# Reshaping a nanobody against a bacterial glycosyltransferase-like protein

The target is a bacterial protein containing a glycosyltransferase 2-like domain, and the sequence used here may represent only one domain of it. The binder is a 116-residue nanobody (VHH).

Target sequence: METTLDLHPQPRIDVHLLTLDEPQHWREECLASLVGAPIRLHLLPGIPGRVGQARAAGFARGALPLVSFVDPDDRYEAAASAALADALDACPQAVLAYTDEALIDEHGDSLGVRRLAYSAFQHAHSASHVHGLIVMRRSAVDPVLTRIADLDAGAEWLLTRLVARQGSVLHLPLVGRHWRQHPNQHHRRARSMASGPLPNLATP

Starting nanobody: QVQLQESGGGLVQAGGSLRLSCVASGRTPRPPLSVWFRQAPGKERKFVAAIWRGVTNYAESVKGRFTISRDNAKNTVHLQMNSLKPEDTAVYYCHSINLSLLEEYWGKGTQVTVSS

Modelled complex:
């Protein structure tokens, strides 16, 4: 089932959330954590084994100039969404902005923090270098959605790589995402990160 | 199906207090995520405070002055507004989101005016 929630009366970012079999209370924690963020939230069903197709459908929702996604088993900092949108507005050459992230366990307790300043080399070699809460320009995302729709593994990585070729990338040194660690997450991540060479980055 | 009605707005002098209420009627299967927004004349509607299952969140501009609370027995959310400033002048809107059914509702708003 597909649903749109206006968590803010003047949204700046179209954000999608792919639902799967996550515990209902984690999904509710995720949704509650977004209160105050300037977002329009689109809930779509996830598709096991078809991550790229589901993400492409999610990014196609809405018409706001900024796009993002959240995962239903995580929590977010609502103020980080506004900070990312402000950073992109202040820097017309930037196409993607992302935050630091905390790691939390199944109970929400801290396991550490990942803080990664942008490195194009690291981005090319790590699917988790551009991570945390990620906001991108719709104008940079829309042209590349067909490139990720047929992928399962590496779809999010390829997306951020193709976007990053179109302009600068901003790192905000603040925690925007609380990335939950749990066994079902590993299973989902394994499907999206299937082994094999990463796709070549080609110009159209 | 769910209707929200705000009350408690009015005119108050700076430094004063007001208590806003938002009563939900209709079908209410679970306590919702409840949010207050406000809109000053000619400005965008802005987040003020939220409550869900006892967890609260506040905009920086109101922290320490405003308190959101919920009375589950009466399906009512309150916003206690202390130390009011002229900058708090706005229409205050109640917003309710049932996170299980993914349904959202808005109230019609109540005017708060803080005179200097």
């Amino acid at each position: 089932m597909e649903t749109t929630l206006d968590l803010h009366p003047q949204p700046r970012i179209d954000v999608h959330l792919l639902t799967l079999d996550e515990p209902q209370h984690w999904r509710e924690e995720c949704l509650a954590s977004l209160v105050g963020a300037p977002i329009r939230l689109h809930l779509l069903p996830g598709i096991p084994g078809r991550v790229g197709q589901a993400r492409a459908a999610g990014f196609a929702r809405g018409a706001l100039p900024l796009v993002s996604f959240v995962d239903p088993d995580d929590r977010y900092e609502a103020a980080a969404s506004a900070a990312l949108a402000d950073a992109l507005d202040a820097c017309p050459q930037a196409v993607l902005a992302y935050t630091d992230e905390a790691l939390i366990d199944e109970h929400g307790d801290s396991l550490g923090v990942r803080r990664l300043a942008y490195s194009a080399f690291q981005h090319a070699h790590s699917a988790s270098h551009v991570h945390g809460l990620i906001v991108m320009r719709r104008s940079a995302v829309d042209p590349v959605l067909t490139r990720i729709a047929d992928l399962d593994a590496g779809a999010e990585w390829l997306l951020t790589r193709l976007v990053a070729r179109q302009g600068s990338v901003l790192h905000l040194p603040l925690v925007g995402r609380h990335w939950r660690q749990h066994p079902n997450q590993h299973h989902r991540r394994a499907r999206s990160m299937a082994s094999g060479p990463l796709p070549n980055l080609a110009t159209p | 199906q769910v209707q929200l009605q705000e009350s408690g707005g009015g005119l108050v002098q700076a430094g004063g207090s007001l208590r806003l209420s938002c009563v939900a009627s209709g079908r209410t299967p679970r306590p919702p995520l409840s949010v207050w927004f406000r809109q000053a004349p000619g400005k965008e509607r802005k987040f003020v405070a939220a409550i869900w299952r006892g967890v609260t969140n506040y905009a920086e501009s109101v922290k320490g002055r405003f308190t959101i609370s919920r009375d589950n027995a009466k399906n009512t959310v309150h916003l206690q507004m202390n130390s009011l400033k002229p900058e708090d002048t706005a229409v205050y809107y109640c917003h309710s989101i049932n996170l299980s059914l993914l349904e959202e509702y808005w109230g019609k708003g109540t005017q708060v005016t803080v005179s200097s």

The site lies near the target's N terminus. It includes strand residues T3, L5, D6 and L43, the loop from L7 to Q10, a helical surface bearing E28, E29, L31 and A32, and the loop residues V35 and G36. Numbering runs sequentially along each chain and follows no antibody scheme.

All structures here are computed, and every verdict on binding comes from assessing their interfaces, with nothing measured. Each variant is built on and compared with the parent, meaning the best design so far. Substitutions are always in the nanobody.

## 1. N57→R

With N57→R in CDR2, predicted affinity rises. The asparagine only grazes target V35, whereas arginine lies against it and hydrogen-bonds to the backbone of target A32 and V35. Its length and guanidinium donors probably suit the backbone carbonyls exposed where the helix gives way to a loop. Nanobody F47 and A50 lose their contacts with target V35, but the trade is favorable overall, and this variant becomes the parent.

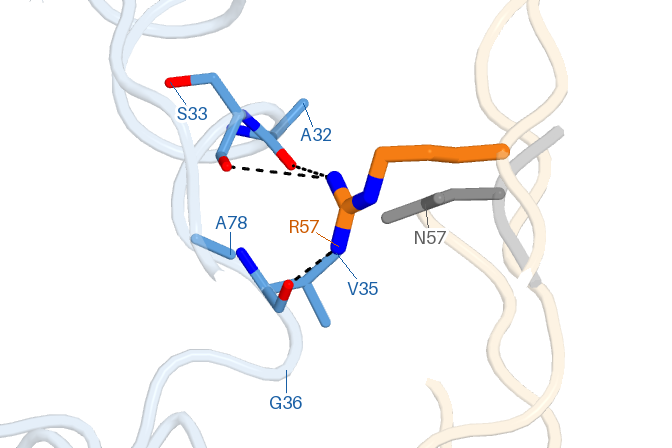
N57→R beside target A32, S33, V35 and G36, with the old side chain in gray, the new one in orange and target residues in blue. Dashes in these pictures mark polar contacts in a single prediction; the text counts only contacts that most of the models share.

## 2. L99→E/S100→I/L102→P

The CDR3 variant L99→E/S100→I/L102→P ranks far worse. In the parent, L99 rests against target E28 and L31, S100 brushes E28, and L102 covers target T3, L5 and L43. The variant cannot be placed reliably on the target, so its contacts are unknown. Glutamate could be repelled by E28, and proline could distort the loop, but the effects cannot be separated. The parent stays.

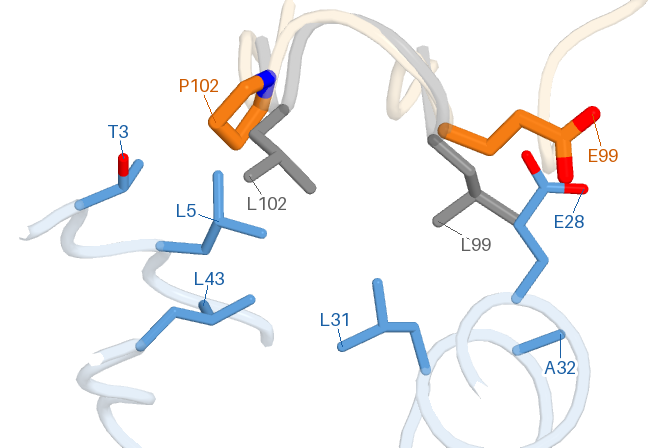
L99→E and L102→P, with the variant overlaid on the parent's pose, near target T3, L5, E28, L31 and L43.

## 3. L33→A/R57→K/L99→Q

L33→A/R57→K/L99→Q changes all three CDRs, and predicted affinity falls steeply. No dependable binding arrangement emerges. Alanine shortens the CDR1 side chain that meets target V35. Lysine keeps the charge of R57 but lacks the broad guanidinium group suited to bonding with the target backbone, and glutamine puts a polar amide where leucine meets target L31. Any of these could contribute, and none is kept.

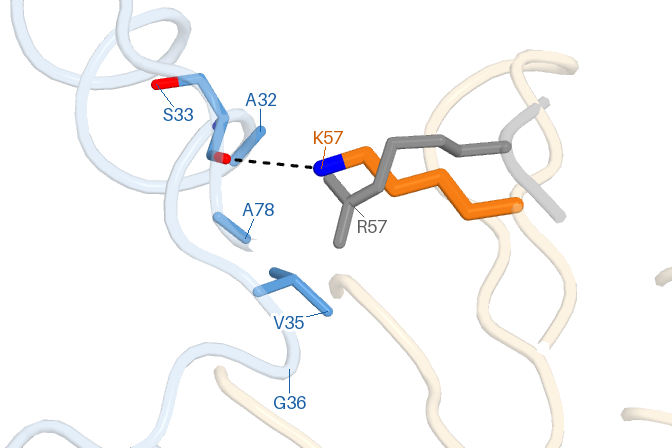
R57→K near target A32, S33, V35 and G36.

## 4. L99→V

On its own, L99→V in CDR3 ranks far worse. Valine still touches target E28 and L31, and framework R45 even gains a backbone hydrogen bond to target H8, so the contacts do not explain the drop. One possibility is that the shorter, β-branched side chain fills the space less snugly. Touching the same residues does not guarantee an equally good fit, and L99 is retained.

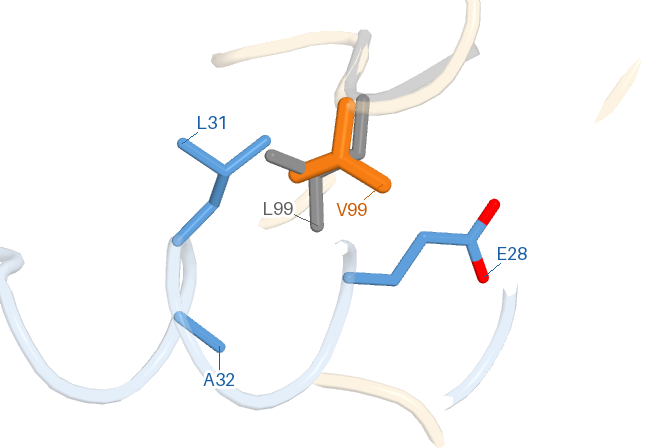
L99→V beside target E28, L31 and A32.

## 5. S100→R

Predicted affinity holds about steady with S100→R in CDR3. Serine makes only glancing contact with target E28, and arginine merely skims E28 and Q24. Opposite charges are close together, yet no salt bridge appears, perhaps because the flexible side chain remains mostly in solvent. The parent keeps S100.

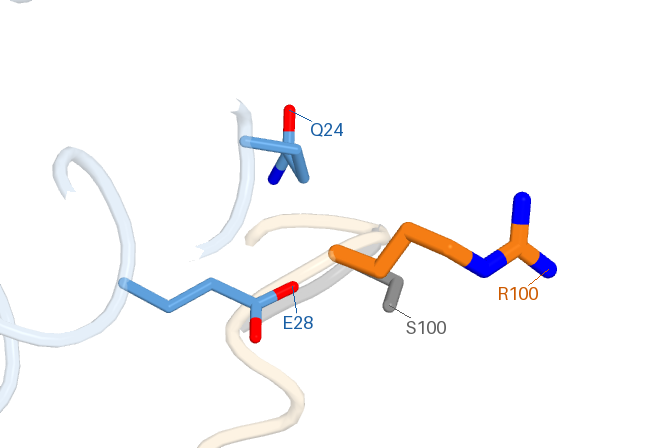
S100→R near target Q24 and E28.

## 6. P32→F/L33→V/I97→V

P32→F/L33→V/I97→V, with two substitutions in CDR1 and one in CDR3, ranks better. Position 32 has no consistent target contact as either proline or phenylalanine. V33 keeps the leucine's contact with target V35 and adds target A32. At position 97, a light touch on target L7 gives way to light touches on L5 and V35.

The neighbors also adjust. Nanobody L99 now reaches target A32, while nanobody R30 loses a salt bridge to target E28. Nanobody V35 and R57 no longer lie against target V35, although R57 keeps its hydrogen bonding. The smaller valines may let the loops settle closer to the helix, but no single substitution can be credited. All three pass into the new parent.

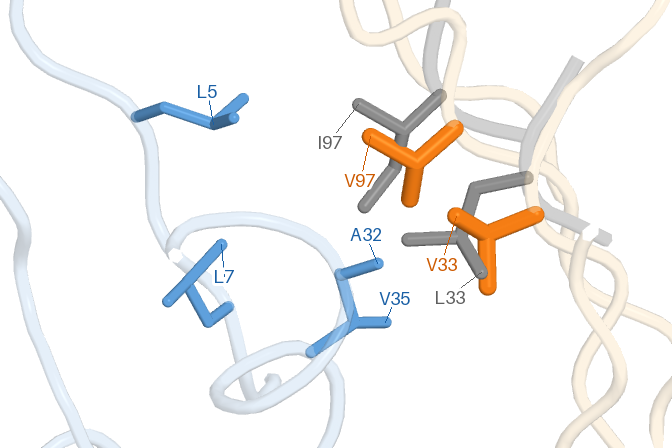
L33→V and I97→V with target L5, L7, A32 and V35.

## 7. R57→D

Reversing the charge in CDR2 with R57→D makes predicted affinity fall sharply. The hydrogen bonds to the backbone of target A32 and V35 disappear, and aspartate finds no lasting contact. A short carboxylate cannot donate hydrogen bonds to carbonyl oxygens, which plausibly accounts for the loss.

Elsewhere, nanobody V35 regains contact with target V35. Nanobody E104 hydrogen-bonds to the backbone of target D6, while also sitting near that residue's negative charge. The parent keeps R57.

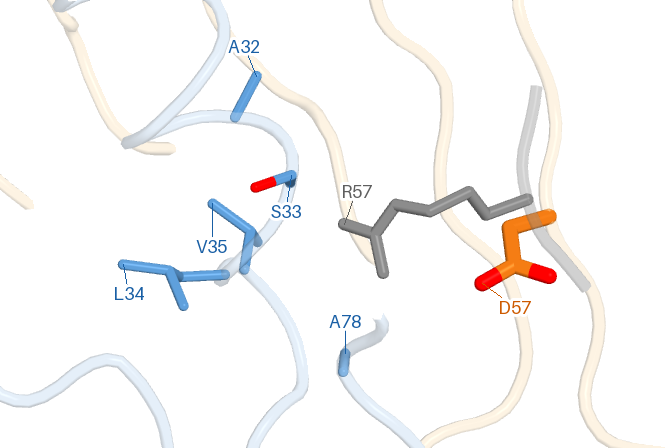
R57→D near target A32, S33, L34 and V35.

## 8. R53→L/V97→N/L99→V

Combining CDR2 and CDR3 substitutions in R53→L/V97→N/L99→V gives a far worse rank. The modelled complex is too uncertain to interpret. In the parent, R53 forms a salt bridge with target E28, which leucine cannot do. V97 sits lightly against target L5 and V35, a nonpolar setting for asparagine, and L99 spans target E28, L31 and A32. Because L99→V was already costly alone, this variant says little about the other two positions. It is set aside.

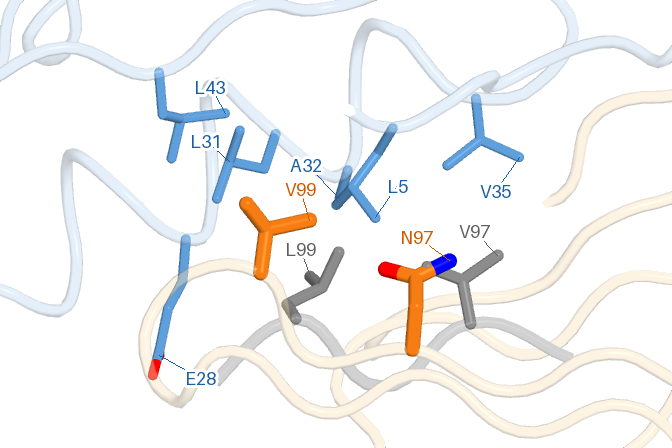
V97→N and L99→V among target L5, E28, L31, A32 and V35.

## 9. E104→Q

E104→Q in CDR3 raises predicted affinity. In the parent, glutamate lies against target L5. Glutamine keeps that contact and hydrogen-bonds to the backbone of target D6, while nanobody P31 comes to rest against target E28.

Glutamate makes a D6 backbone bond too, in the starting design and in variant 7, but in both it sits close to the like charge of D6. The likely advantage of the neutral amide is that it offers similar size and hydrogen bonding without that repulsion. This variant becomes the parent.

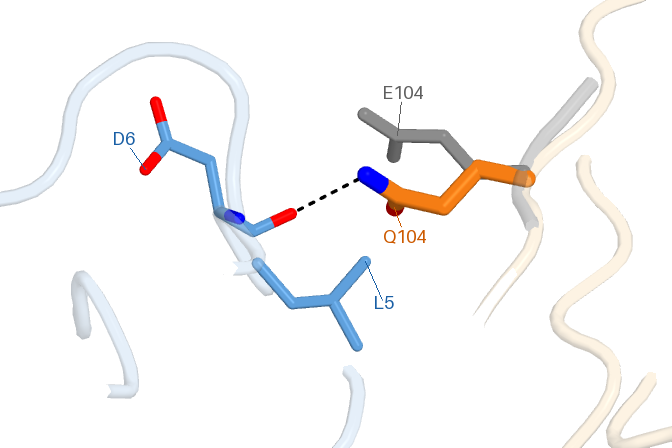
E104→Q beside target L5 and D6.

## 10. P31→A

After P31→A in CDR1, the rank is essentially unchanged. The proline ring leans on target E28, whereas alanine makes no persistent contact with the target. Giving up this contact costs little, which suggests that it is peripheral. The parent keeps P31.

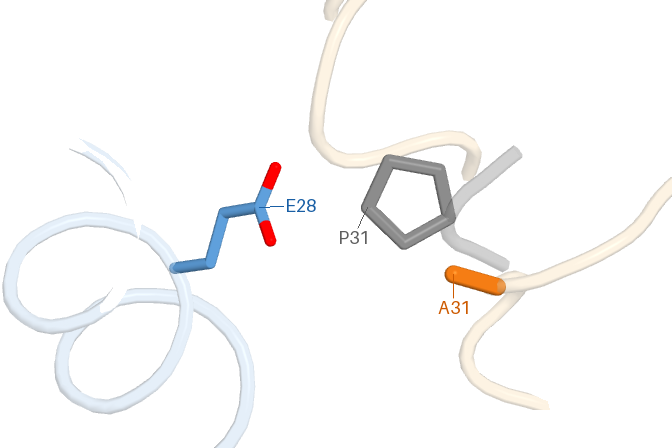
P31→A near target E28.

## 11. P31→Q

P31→Q, at the same CDR1 position, leaves predicted affinity about level. Glutamine is longer than proline and could donate a hydrogen bond, but it only brushes target E28. The position seems to tolerate a polar side chain without making use of it, and the parent is unchanged.

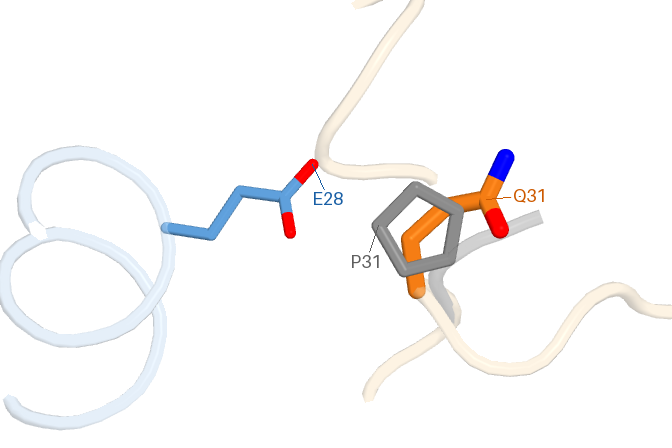
P31→Q near target E28.

## 12. R57→V

The CDR2 substitution R57→V ranks far worse. Valine cannot reproduce the hydrogen bonds to the backbone of target A32 and V35, and it makes no stable contact of its own. Nanobody V35 picks up contact with target V35 as V97 loses it.

Since a neutral residue also fares badly, the result with aspartate is unlikely to be due to negative charge alone. Together with the original asparagine, these variants point to a need for both reach and hydrogen-bond donors. R57 remains.

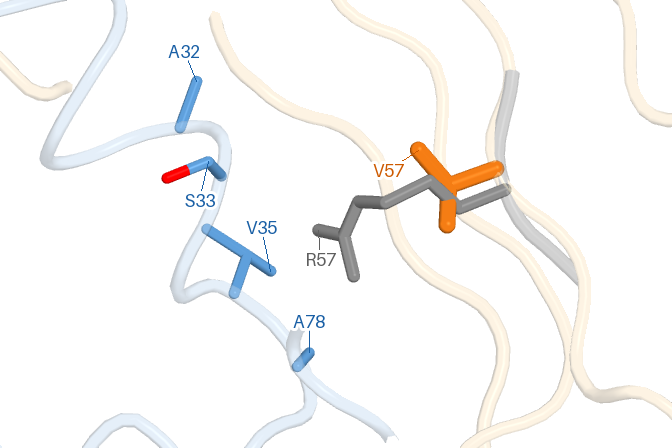
R57→V near target A32, S33 and V35.

## 13. P31→R

With P31→R in CDR1, predicted affinity scarcely moves. Arginine replaces the proline's contact with a salt bridge to target E28. The cost of taking water from the charges and ordering a long side chain may cancel the attraction, especially as nanobody R53 already pairs with E28 in the parent. Proline, alanine, glutamine and arginine all rank about the same here, and P31 stays.

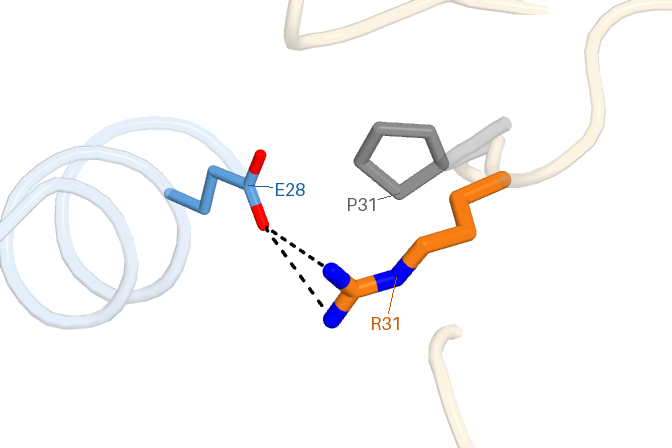
P31→R beside target E28.

## 14. L99→H/L102→N/Q104→H

Predicted affinity falls a long way with L99→H/L102→N/Q104→H in CDR3. The prediction does not settle on a trustworthy complex. In the parent, L99 meets target E28, L31 and A32, L102 meets T3 and L43, and Q104 meets L5 and the D6 backbone. Making both leucines polar probably weakens the hydrophobic fit, and histidine may not bond as glutamine does. Their separate effects are unknown, and the parent stands.

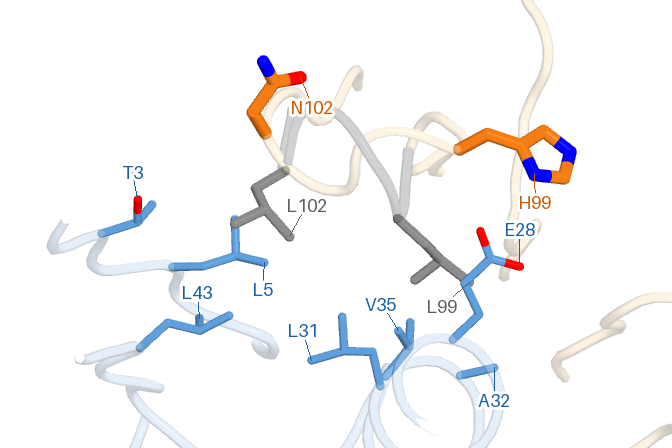
L99→H and L102→N, with the variant superimposed on the parent's pose, near target T3, E28, L31, A32 and L43.

## 15. V33→T/L99→M/L102→F

V33→T/L99→M/L102→F, spanning CDR1 and CDR3, ranks far worse. T33 keeps target V35 but loses A32. M99 keeps target L31 but loses E28 and A32. F102 meets target T3 and L43, just as leucine does. Reduced coverage of the helix, particularly at A32, is a plausible cause, although no substitution is isolated. Even chemically conservative changes can be costly together, and these are not carried forward.

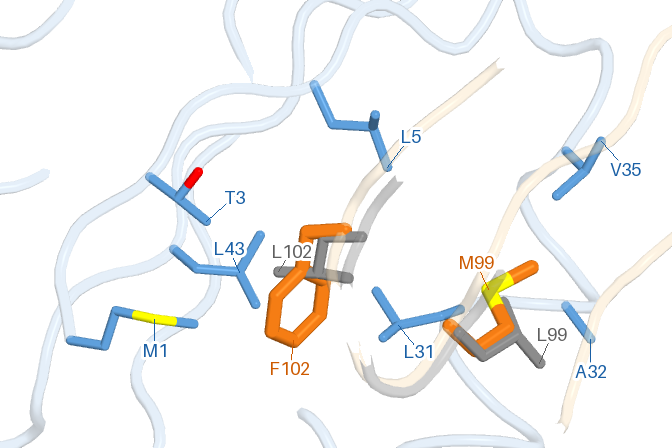
L99→M and L102→F with target T3, L31, A32 and L43.

## The best design

Variant 9 is the best overall. It carries N57→R/P32→F/L33→V/I97→V/E104→Q, ranks far better than the starting nanobody and has a confidently predicted interface.

Final nanobody: QVQLQESGGGLVQAGGSLRLSCVASGRTPRPFVSVWFRQAPGKERKFVAAIWRGVTRYAESVKGRFTISRDNAKNTVHLQMNSLKPEDTAVYYCHSVNLSLLEQYWGKGTQVTVSS

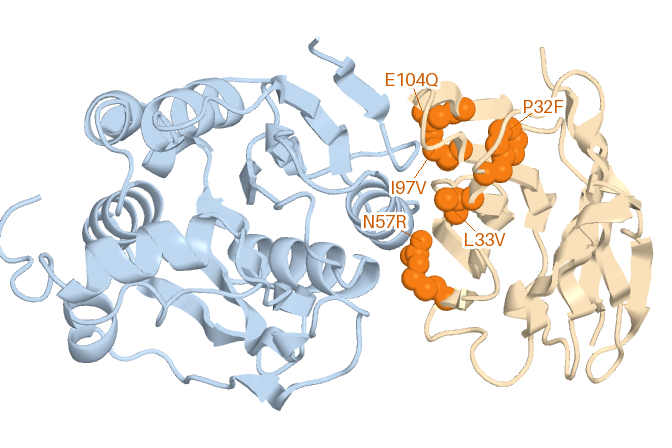
The whole final complex, with the target in pale blue, the nanobody in pale orange and side chains that differ from the start as orange spheres.

## What this target wants from a binder

The predictions favor a long hydrogen-bond donor at nanobody position 57, with arginine reaching the backbone of target A32 and V35. They favor leucine at 99, against target E28, L31 and A32, and neutral glutamine at 104, beside target L5 and D6. Single substitutions support each of these preferences.

Nonpolar side chains surround these anchors, with V33 on target A32 and V35, V97 on V35, and L102 on T3 and L43. These positions, like F32 and the R53 salt bridge to target E28, were only changed in combinations, so their individual value is less certain. W52 covers target E28, E29 and A32. Framework F37, E44, R45 and W106 engage the target's H8–Q10 loop, and F47 meets target G36. W52 and these framework residues were never varied.

The predictions argue against short side chains such as aspartate or valine at 57, valine at 99 and a negative charge near target D6. Every variant that replaced L99 ranks far worse, as does every one that replaced L102, though the latter always changed L99 too. Adding arginine near target E28 at positions 31 or 100 brings no clear predicted gain, even when a salt bridge forms.